# Fitting a minibinder to a putative restriction endonuclease

The starting design is a 78-residue minibinder with three helices and a short strand, set against a largely hydrophobic surface. Its target is a putative restriction endonuclease, possibly just one domain of it, from the thioautotrophic gill symbiont of Bathymodiolus azoricus.

Target sequence: MSTAQGNMADIVCDYGDFGLTVEVTMQGGQRQYETEGEPVTRHLAKVKRETDKPAYCFFIAPNINEACIAYFYGLHKINISYYGGKSTIVPLPLSIFLKNG

Starting design: MSKAEAILMLAVLALKTFLKALTSESDDEDSPAAKQARLYRELGYPVDDIMKIFEGIEKSEKEKGVKIRDLDDEEEEQ

Computed backbone of the complex, before any changes:
């Protein structure tokens, strides 16, 4: 498998004025921040550098633990030059579809 | 539809649902998504920026579509 063994499915979308990465993982446990947080951020930063346009990320998992939420929140607020400035990574838990359909 | 298109559709649907929770004035839901949305509101997460992303996606989708590529292509860049 070219991507990680079912842990991540990554796509890059070009909307002309901005880019979007979509990262899907089945990793929802305690290692989620440890294994997904920095790679997701690095992939987004690569897109920002390559396109020289704003870019954003949707991080999709069955659930999203609080460490990941805190990490991505901090990245949204803090300029980090290594990642090309602020990084907007929106955590999207698939569990939202369990609420009455 | 392709795998990439399905992933994007899932992401957009998830975003719509999450934005509804983020902008909802009702906090009586106790689903995991509602819990996360309340946390984001309490932290001051920038709902306006997320809304702009969603609006941009919808506008581009209606006007010209989107160019999607699989991240498998990352190894070609190396």
């Amino acid at each position: 498998m070219s991507t990680a063994q079912g842990n991540m499915a990554d796509i890059v979308c070009d909307y002309g004025d901005f880019g979007l990465t979509v990262e899907v993982t089945m990793q929802g446990g305690q290692r989620q921040y440890e294994t997904e947080g920095e790679p997701v951020t690095r992939h987004l930063a690569k897109v920002k550098r390559e396109t020289d346009k704003p870019a954003y990320c949707f991080f999709i998992a069955p659930n999203i633990n609080e460490a990941c939420i805190a990490y991505f929140y901090g990245l949204h607020k803090i300029n980090i030059s290594y990642y090309g400035g602020k990084s907007t990574i929106v955590p999207l838990p698939l569990s939202i579809f369990l609420k009455n359909g | 539809m392709s795998k990439a298109e399905a992933i994007l559709m899932l992401a957009v649907l998830a975003l719509k649902t999450f934005l509804k929770a983020l902008t909802s004035e009702s906090d009586d839901e106790d689903s995991p998504a509602a819990k996360q949305a309340r946390l984001y509101r309490e932290l001051g997460y920038p709902v306006d920026d997320i809304m702009k992303i969603f609006e941009g996606i919808e506008k581009s989708e209606k006007e010209k579509g989107v160019k999607i590529r699989d991240l498998d292509d990352e190894e070609e860049e190396q």

The binder's helix 1 lies across the target's sheet, over I11, V22, F58 and L92, and reaches F97. Helix 2 and the following loop cover target I69, Y73 and P91, while helix 3 meets target Y15, F18, Y56 and F58. The binder's strand pairs with the target backbone from D10 to D14.

Nothing here is measured in a lab: the structures are predicted, and each outcome comes from a computed score of the interface. Every design is built from, and compared with, the working design, meaning the best so far.

## The helices and the target's sheet

E61->T, in the binder's helix 3, is predicted to strengthen binding. The glutamate has no consistent target contact, while threonine just grazes target Y15, and binder A11 loses touch with target F58. These small shifts do not explain the gain. T61 joins the working design.

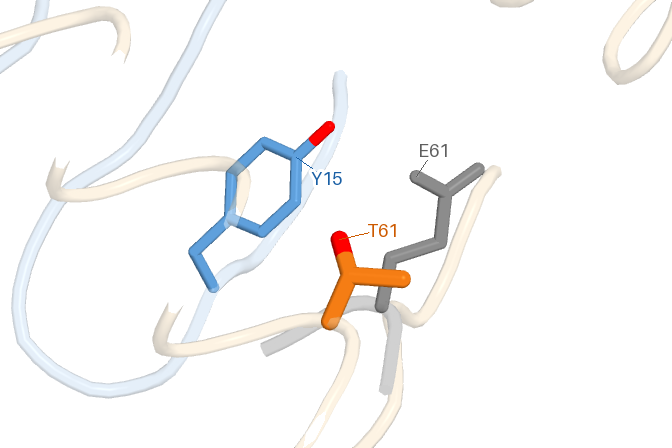
Binder E61->T beside target Y15, with the old side chain in gray, the new one in orange and target residues in blue. Only one of the repeated predictions is pictured each time, with dashes for its possible hydrogen bonds; the text counts only contacts that most of the models share.

L39->F/I57->V is disfavored by the calculation. On helix 2, phenylalanine keeps the leucine's contact with target E66 and adds I69. On helix 3, valine still meets target Y15 and F18 but no longer reaches F58. Shortening a side chain in this aromatic cluster may be the cost, though the pair does not isolate it.

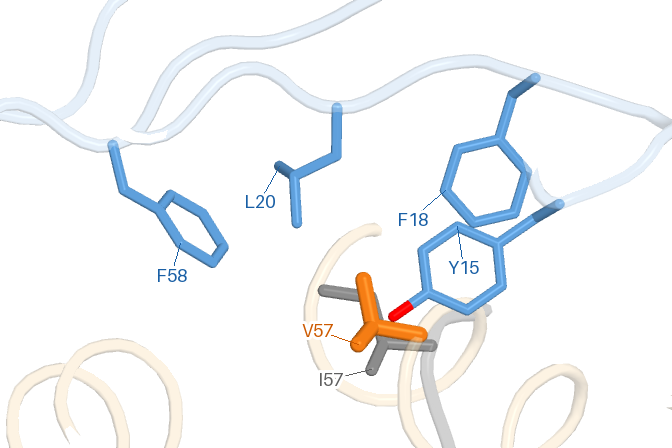
Binder I57->V with target Y15, F18, L20 and F58.

I7->Q is predicted to diminish binding. This helix 1 isoleucine rests against target I11 and V22, whereas glutamine touches only target A9. Binder I68 also loses target C13. A polar amide is probably a poor substitute for a branched hydrocarbon on this greasy part of the sheet.

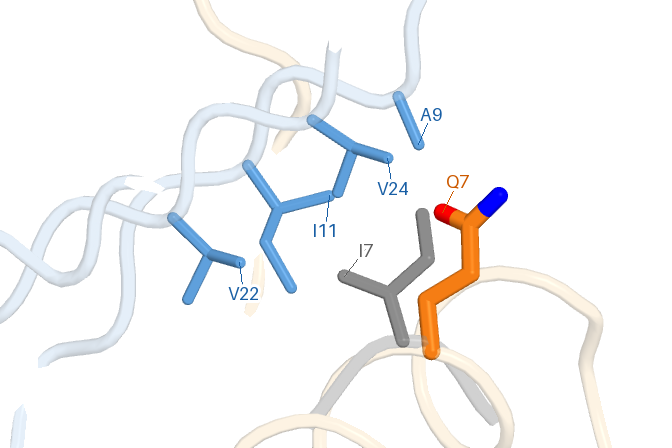
Binder I7->Q with target A9, I11, V22 and V24.

P32->D/L39->F/D49->E is predicted to be neutral. At the start of helix 2, aspartate gives up the proline's faint contact with target S95, while F39 again adds target I69. In helix 3, glutamate keeps the hydrogen bond to target H76 but not the aspartate's close packing there. Gains and losses may cancel, and none of the three is kept.

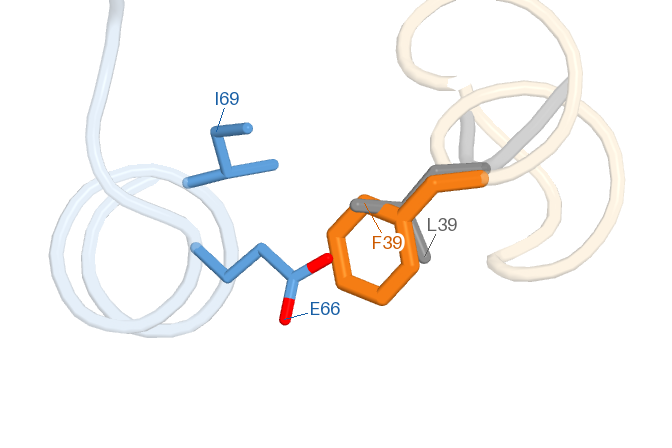
Binder L39->F with target E66 and I69.

I68->M, in the binder's strand, is inferior by the score. Both side chains contact target I11 and C13, but with methionine, binder A11 loses target V22 and binder P46 loses target Y73. The local contacts offer no explanation. Isoleucine's branched shape, which suits strands, may hold this segment better than flexible methionine.

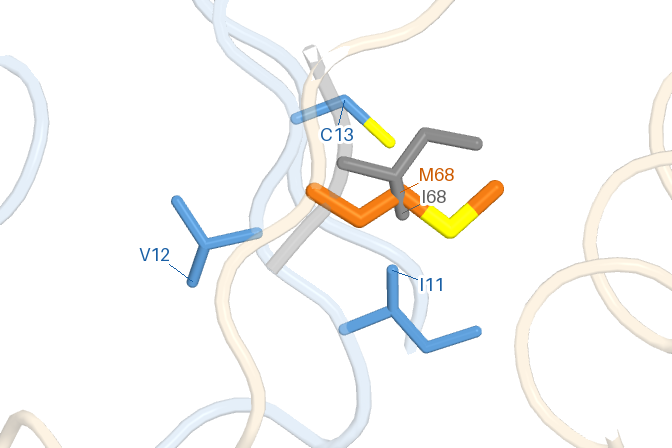
Binder I68->M with target I11, V12 and C13.

I53->L leaves predicted binding about where it was. Either isomer reaches from helix 3 to target Y56 and F58, and binder A11 regains target F58. The site seems to accept either shape of a medium-sized aliphatic side chain. The working design retains isoleucine.

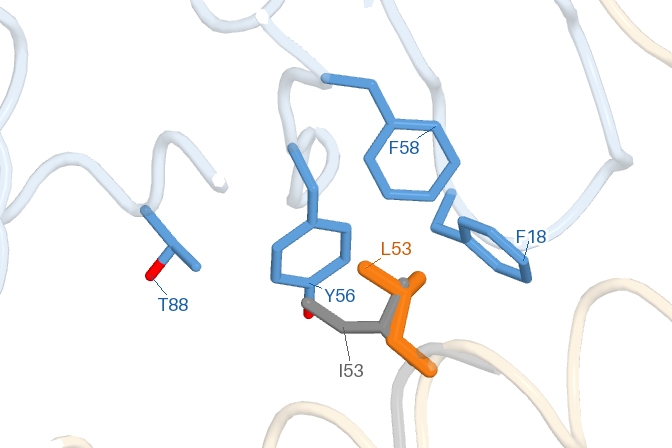
Binder I53->L with target F18, Y56, F58 and T88.

With E25->D/L39->F/I53->L, the calculation sees no real difference. Binder position 25 sits in a loop and does not engage the target with either acid. F39 adds target I69, and L53 now touches target F18 as well as Y56 and F58. The extra contacts bring no predicted benefit, so the working design stands.

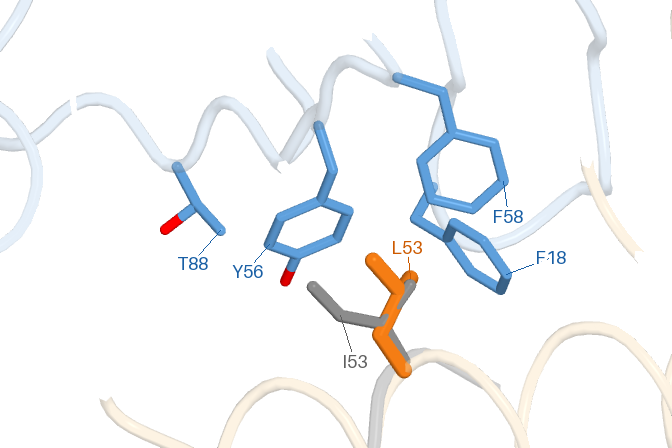
Binder I53->L, from the triple substitution, with target F18, Y56, F58 and T88.

L13->A/D49->G is predicted to weaken binding. Alanine in helix 1 only brushes target F97, which the leucine covers, and glycine in helix 3 loses both the hydrogen bond and the packing with target H76. The salt bridge from binder K64 to target D17 also goes. Either truncation could be responsible, and glycine may also loosen its helix.

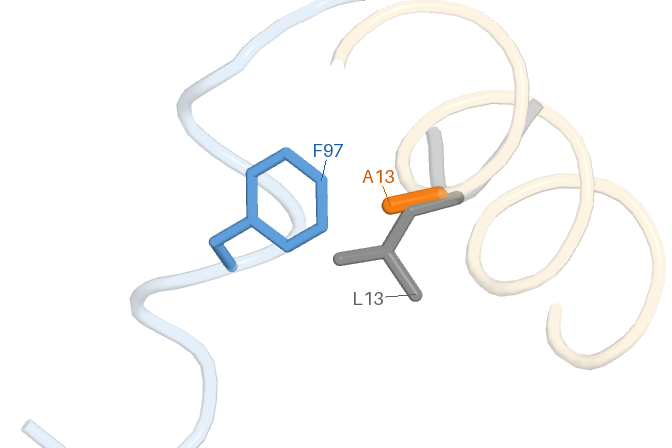
Binder L13->A beside target F97.

The calculation disfavors L8->K/A21->M/V66->H. In helix 1, lysine keeps the leucine's contact with target C13 and adds I11, but brings a charge to a nonpolar patch. Methionine gains target I96, which the alanine does not reach. Histidine, in the loop before the binder's strand, loses the valine's contacts with target C13 and Y15, and neighboring K67 loses its backbone bond to target D14. A loosened strand is a plausible cause, though no single substitution can be blamed.

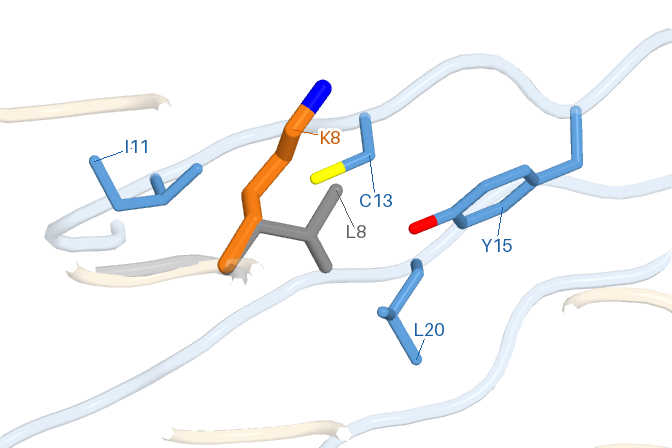
Binder L8->K with target I11, C13, Y15 and L20.

## The loop after helix 2 and its neighbors

E29->M/Y45->K/I53->F is predicted to be strongly deleterious. The binder can no longer be placed with confidence, so only the old contacts can guide us. Binder E29, in a loop, has no regular partner. Binder Y45, in the loop after helix 2, leans on target Y73 and P91 and hydrogen-bonds to the backbone of I89, an arrangement lysine is unlikely to reproduce. Phenylalanine may also be too bulky for the space beside target Y56 and F58 that holds isoleucine or leucine.

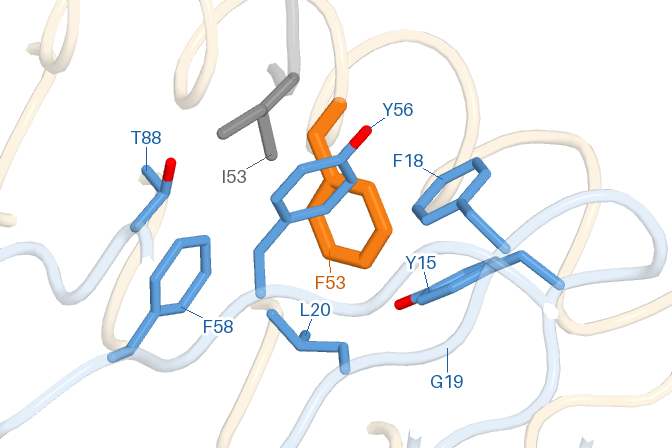
Binder I53->F, with the variant laid onto the earlier design's pose, among target residues including F18, Y56 and F58.

Y45->T/R69->Q is inferior by the score. Threonine keeps only a glancing contact with target Y73, losing P91 and the hydrogen bond to I89. In the binder's strand, glutamine preserves the arginine's backbone bond and side-chain contact with target V12. Binder I7 and A11 also lose target V22. The missing tyrosine is the likelier cause, although the pair cannot prove it.

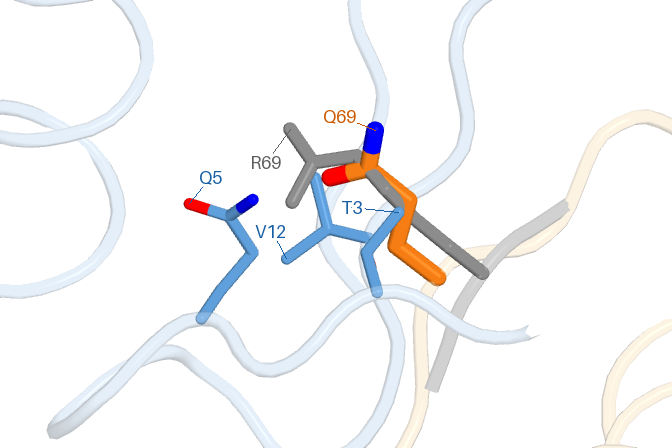
Binder R69->Q with target T3, Q5 and V12.

L39->F/Y40->M/G56->E is predicted to boost binding. On helix 2, F39 adds target I69, while methionine stays against target P91 but gives up the tyrosine's I69 contact and its hydrogen bond to the P91 backbone. Binder Q36 picks up both of those interactions. On helix 3, glutamate rests against target F18, which glycine scarcely meets, and it should also favor a helix more than glycine does.

Earlier designs containing F39 bring no gain, which hints at the other two substitutions or at the combination. All three enter the working design.

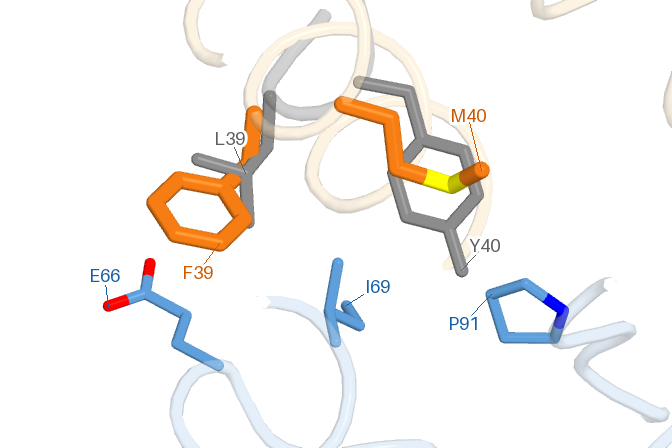
Binder Y40->M and L39->F with target E66, I69 and P91.

F18->W/Y45->Q is predicted to weaken binding. Tryptophan in the binder's helix 1 keeps the phenylalanine's contacts with target L92, P93 and I96 and adds a hydrogen bond to the P93 backbone. Glutamine only skims target I69, Y73 and P91, and it loses the tyrosine's F72 contact and I89 hydrogen bond. Every design that replaces binder Y45 fares worse, which suggests the ring matters, though it is never changed alone.

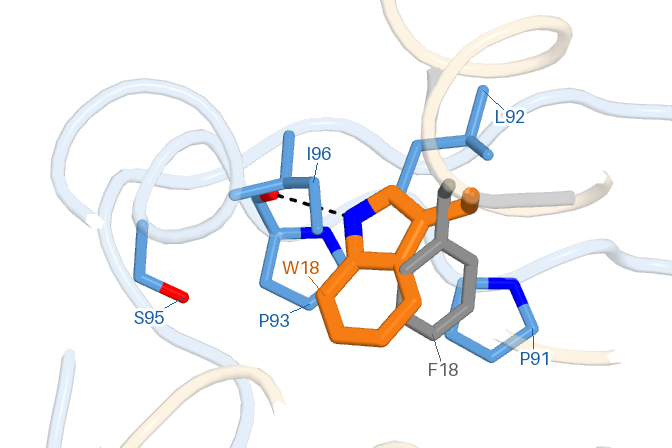
Binder F18->W with target P91, L92, P93, S95 and I96.

## Helix 2 and the surrounding contacts

A14->T/Q36->N is favored by the calculation. Threonine in helix 1 meets target L92 and F97 as alanine does, with a little more bulk. In helix 2, the shorter asparagine moves its hydrogen bond from the backbone of target P91 to that of I64, and touches I64 as well as I69 and P93.

Binder T17, P32 and A33 gain target F97, N63 and P93 respectively, while binder L10 loses target F97. Helix 2 may be seated more snugly, but the credit belongs to the pair. Both substitutions are carried forward.

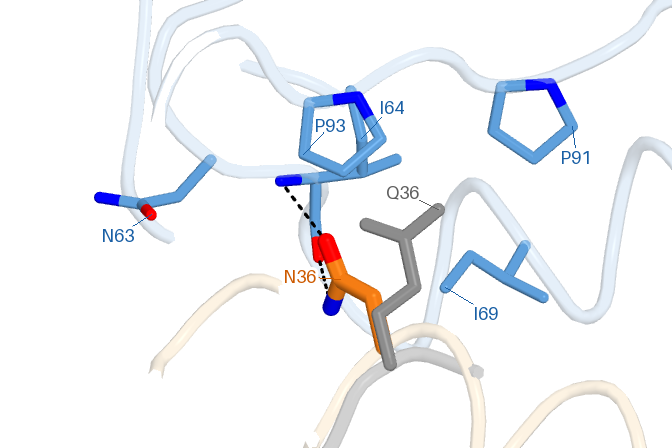
Binder Q36->N with target N63, I64, I69, P91 and P93.

The calculation goes against L43->F/V66->R/K67->E. At the end of helix 2, phenylalanine stays on target Y73 but trades I69 for A70, and the backbone of binder residue 43 loses its hydrogen bond to target Y73. Arginine retains the valine's contacts with target C13 and Y15. Glutamate preserves the strand's backbone bond to target D14 but puts a negative charge beside that aspartate. Repulsion may contribute, as may lost contacts elsewhere, including binder F18 with target L92.

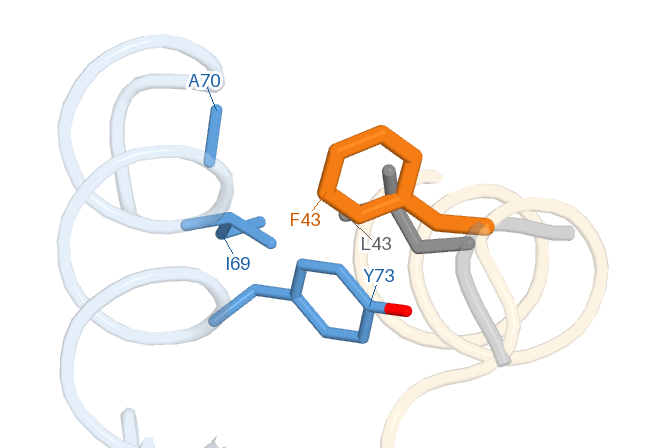
Binder L43->F with target I69, A70 and Y73.

I50->K/I57->Q is predicted to diminish binding sharply, and no reliable placement of the binder emerges. In the working design, these helix 3 isoleucines cover target V90 and the aromatic cluster of Y15, F18 and F58. Putting a charge and an amide on the same hydrophobic face probably makes it costly to bury, although their shares cannot be separated.

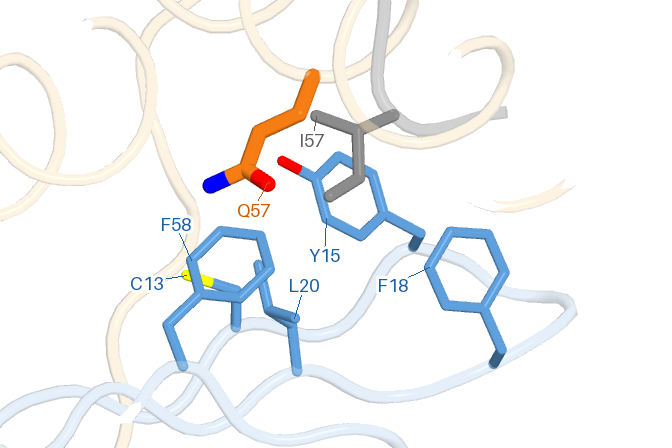
Binder I57->Q with target C13, Y15, F18, L20 and F58.

L43->V is predicted to be neutral. Valine still touches target Y73, but the contact with target I69 and the backbone hydrogen bond to Y73 disappear. Those two interactions seem dispensable here, so losing them is probably not enough to explain the earlier result with phenylalanine. Leucine stays in the working design.

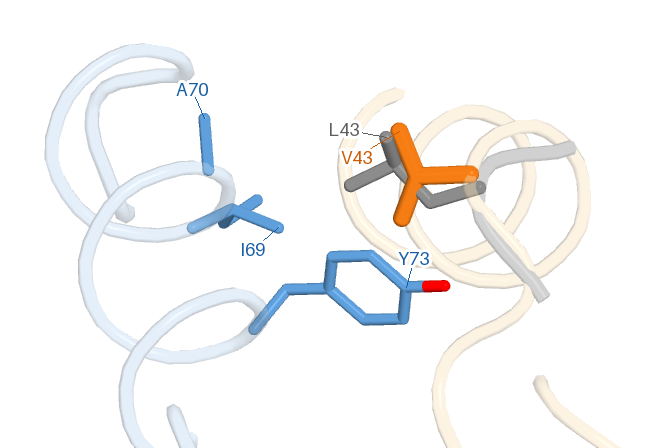
Binder L43->V with target I69, A70 and Y73.

## Helix 1 and the strand edge

L8->P/M40->K/E75->D is far inferior by the score. Proline loses the leucine's contact with target C13, and binder I7, A11 and L10 come away from target V22 and L94, as might happen if proline distorts helix 1. Lysine hydrogen-bonds to the backbone of target P91 but gives up the methionine's packing with I69 and P91. In the binder's tail, aspartate forms a salt bridge with target K46 that the glutamate lacks, which does not offset the rest.

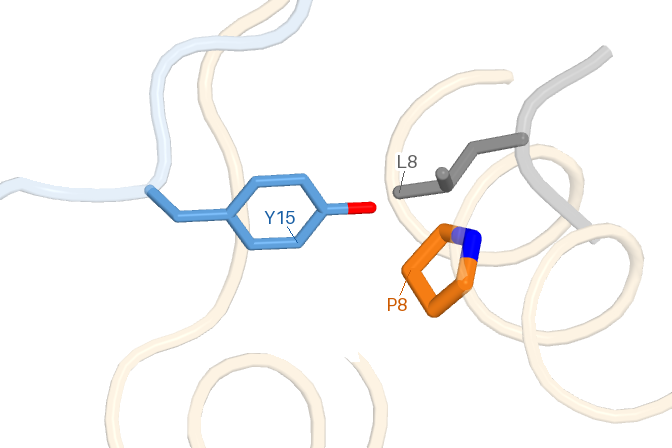
Binder L8->P near target Y15, with the old binder laid onto the new pose.

L10->F/K67->R makes no appreciable difference to predicted binding. Phenylalanine in helix 1 keeps the leucine's contact with target L94 and adds F97, while binder I7 loses target V22. Arginine maintains both the lysine's positive charge and its backbone bond to target D14. Both substitutions appear tolerated together, but neither is adopted.

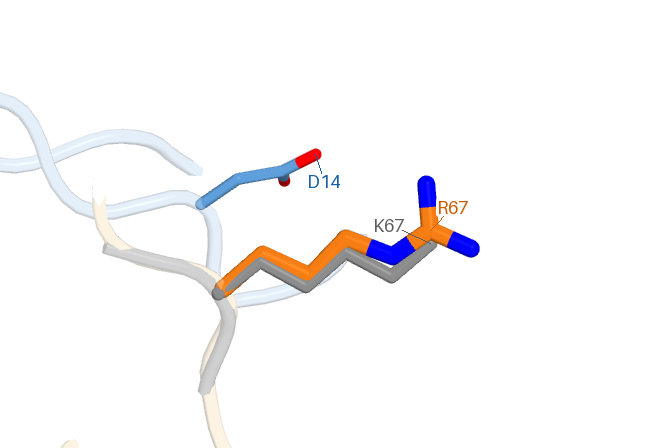
Binder K67->R beside target D14.

## What the target wants from a binder

The best design overall carries A14->T/Q36->N/L39->F/Y40->M/G56->E/E61->T. It is far superior to the start by the score, and its interface is predicted with confidence.

Final design: MSKAEAILMLAVLTLKTFLKALTSESDDEDSPAAKNARFMRELGYPVDDIMKIFEEIEKSTKEKGVKIRDLDDEEEEQ

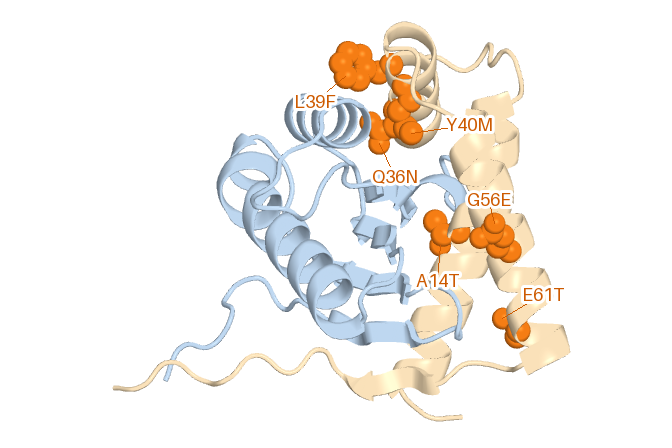
The whole final complex, with the target in pale blue, the binder in pale orange and the side chains that differ from the start as orange spheres.

The predictions favor a continuous hydrophobic face over the target's sheet. Binder I7 covers target I11 and V22, binder I68 covers target I11 and C13, and isoleucine beats the alternative tried alone at each. Binder I50, I53 and I57 cover target V90 and its nearby aromatic residues, with leucine an acceptable alternative at 53. Evidence from combined substitutions also supports keeping binder L8 against target C13 and binder L13 against target F97.

Around target I69, Y73 and P91, the calculation prefers designs that retain binder Y45, with its ring packed and its hydrogen bond to the target's I89 backbone intact. Binder position 43 accepts leucine or valine. The favored groups are F39/M40/E56 and T14/N36, the latter offering a short amide to the backbone of target I64. Binder T61 is favored alone, for reasons the contacts leave open.

Along the strand, the predictions favor preserving backbone pairing with target D10, V12 and D14, with lysine or arginine at binder position 67. They argue against an acid beside target D14, polar or charged residues on the buried face, and proline within helix 1. An added hydrogen bond or salt bridge does not rescue any design here that also gives up its main hydrophobic contacts.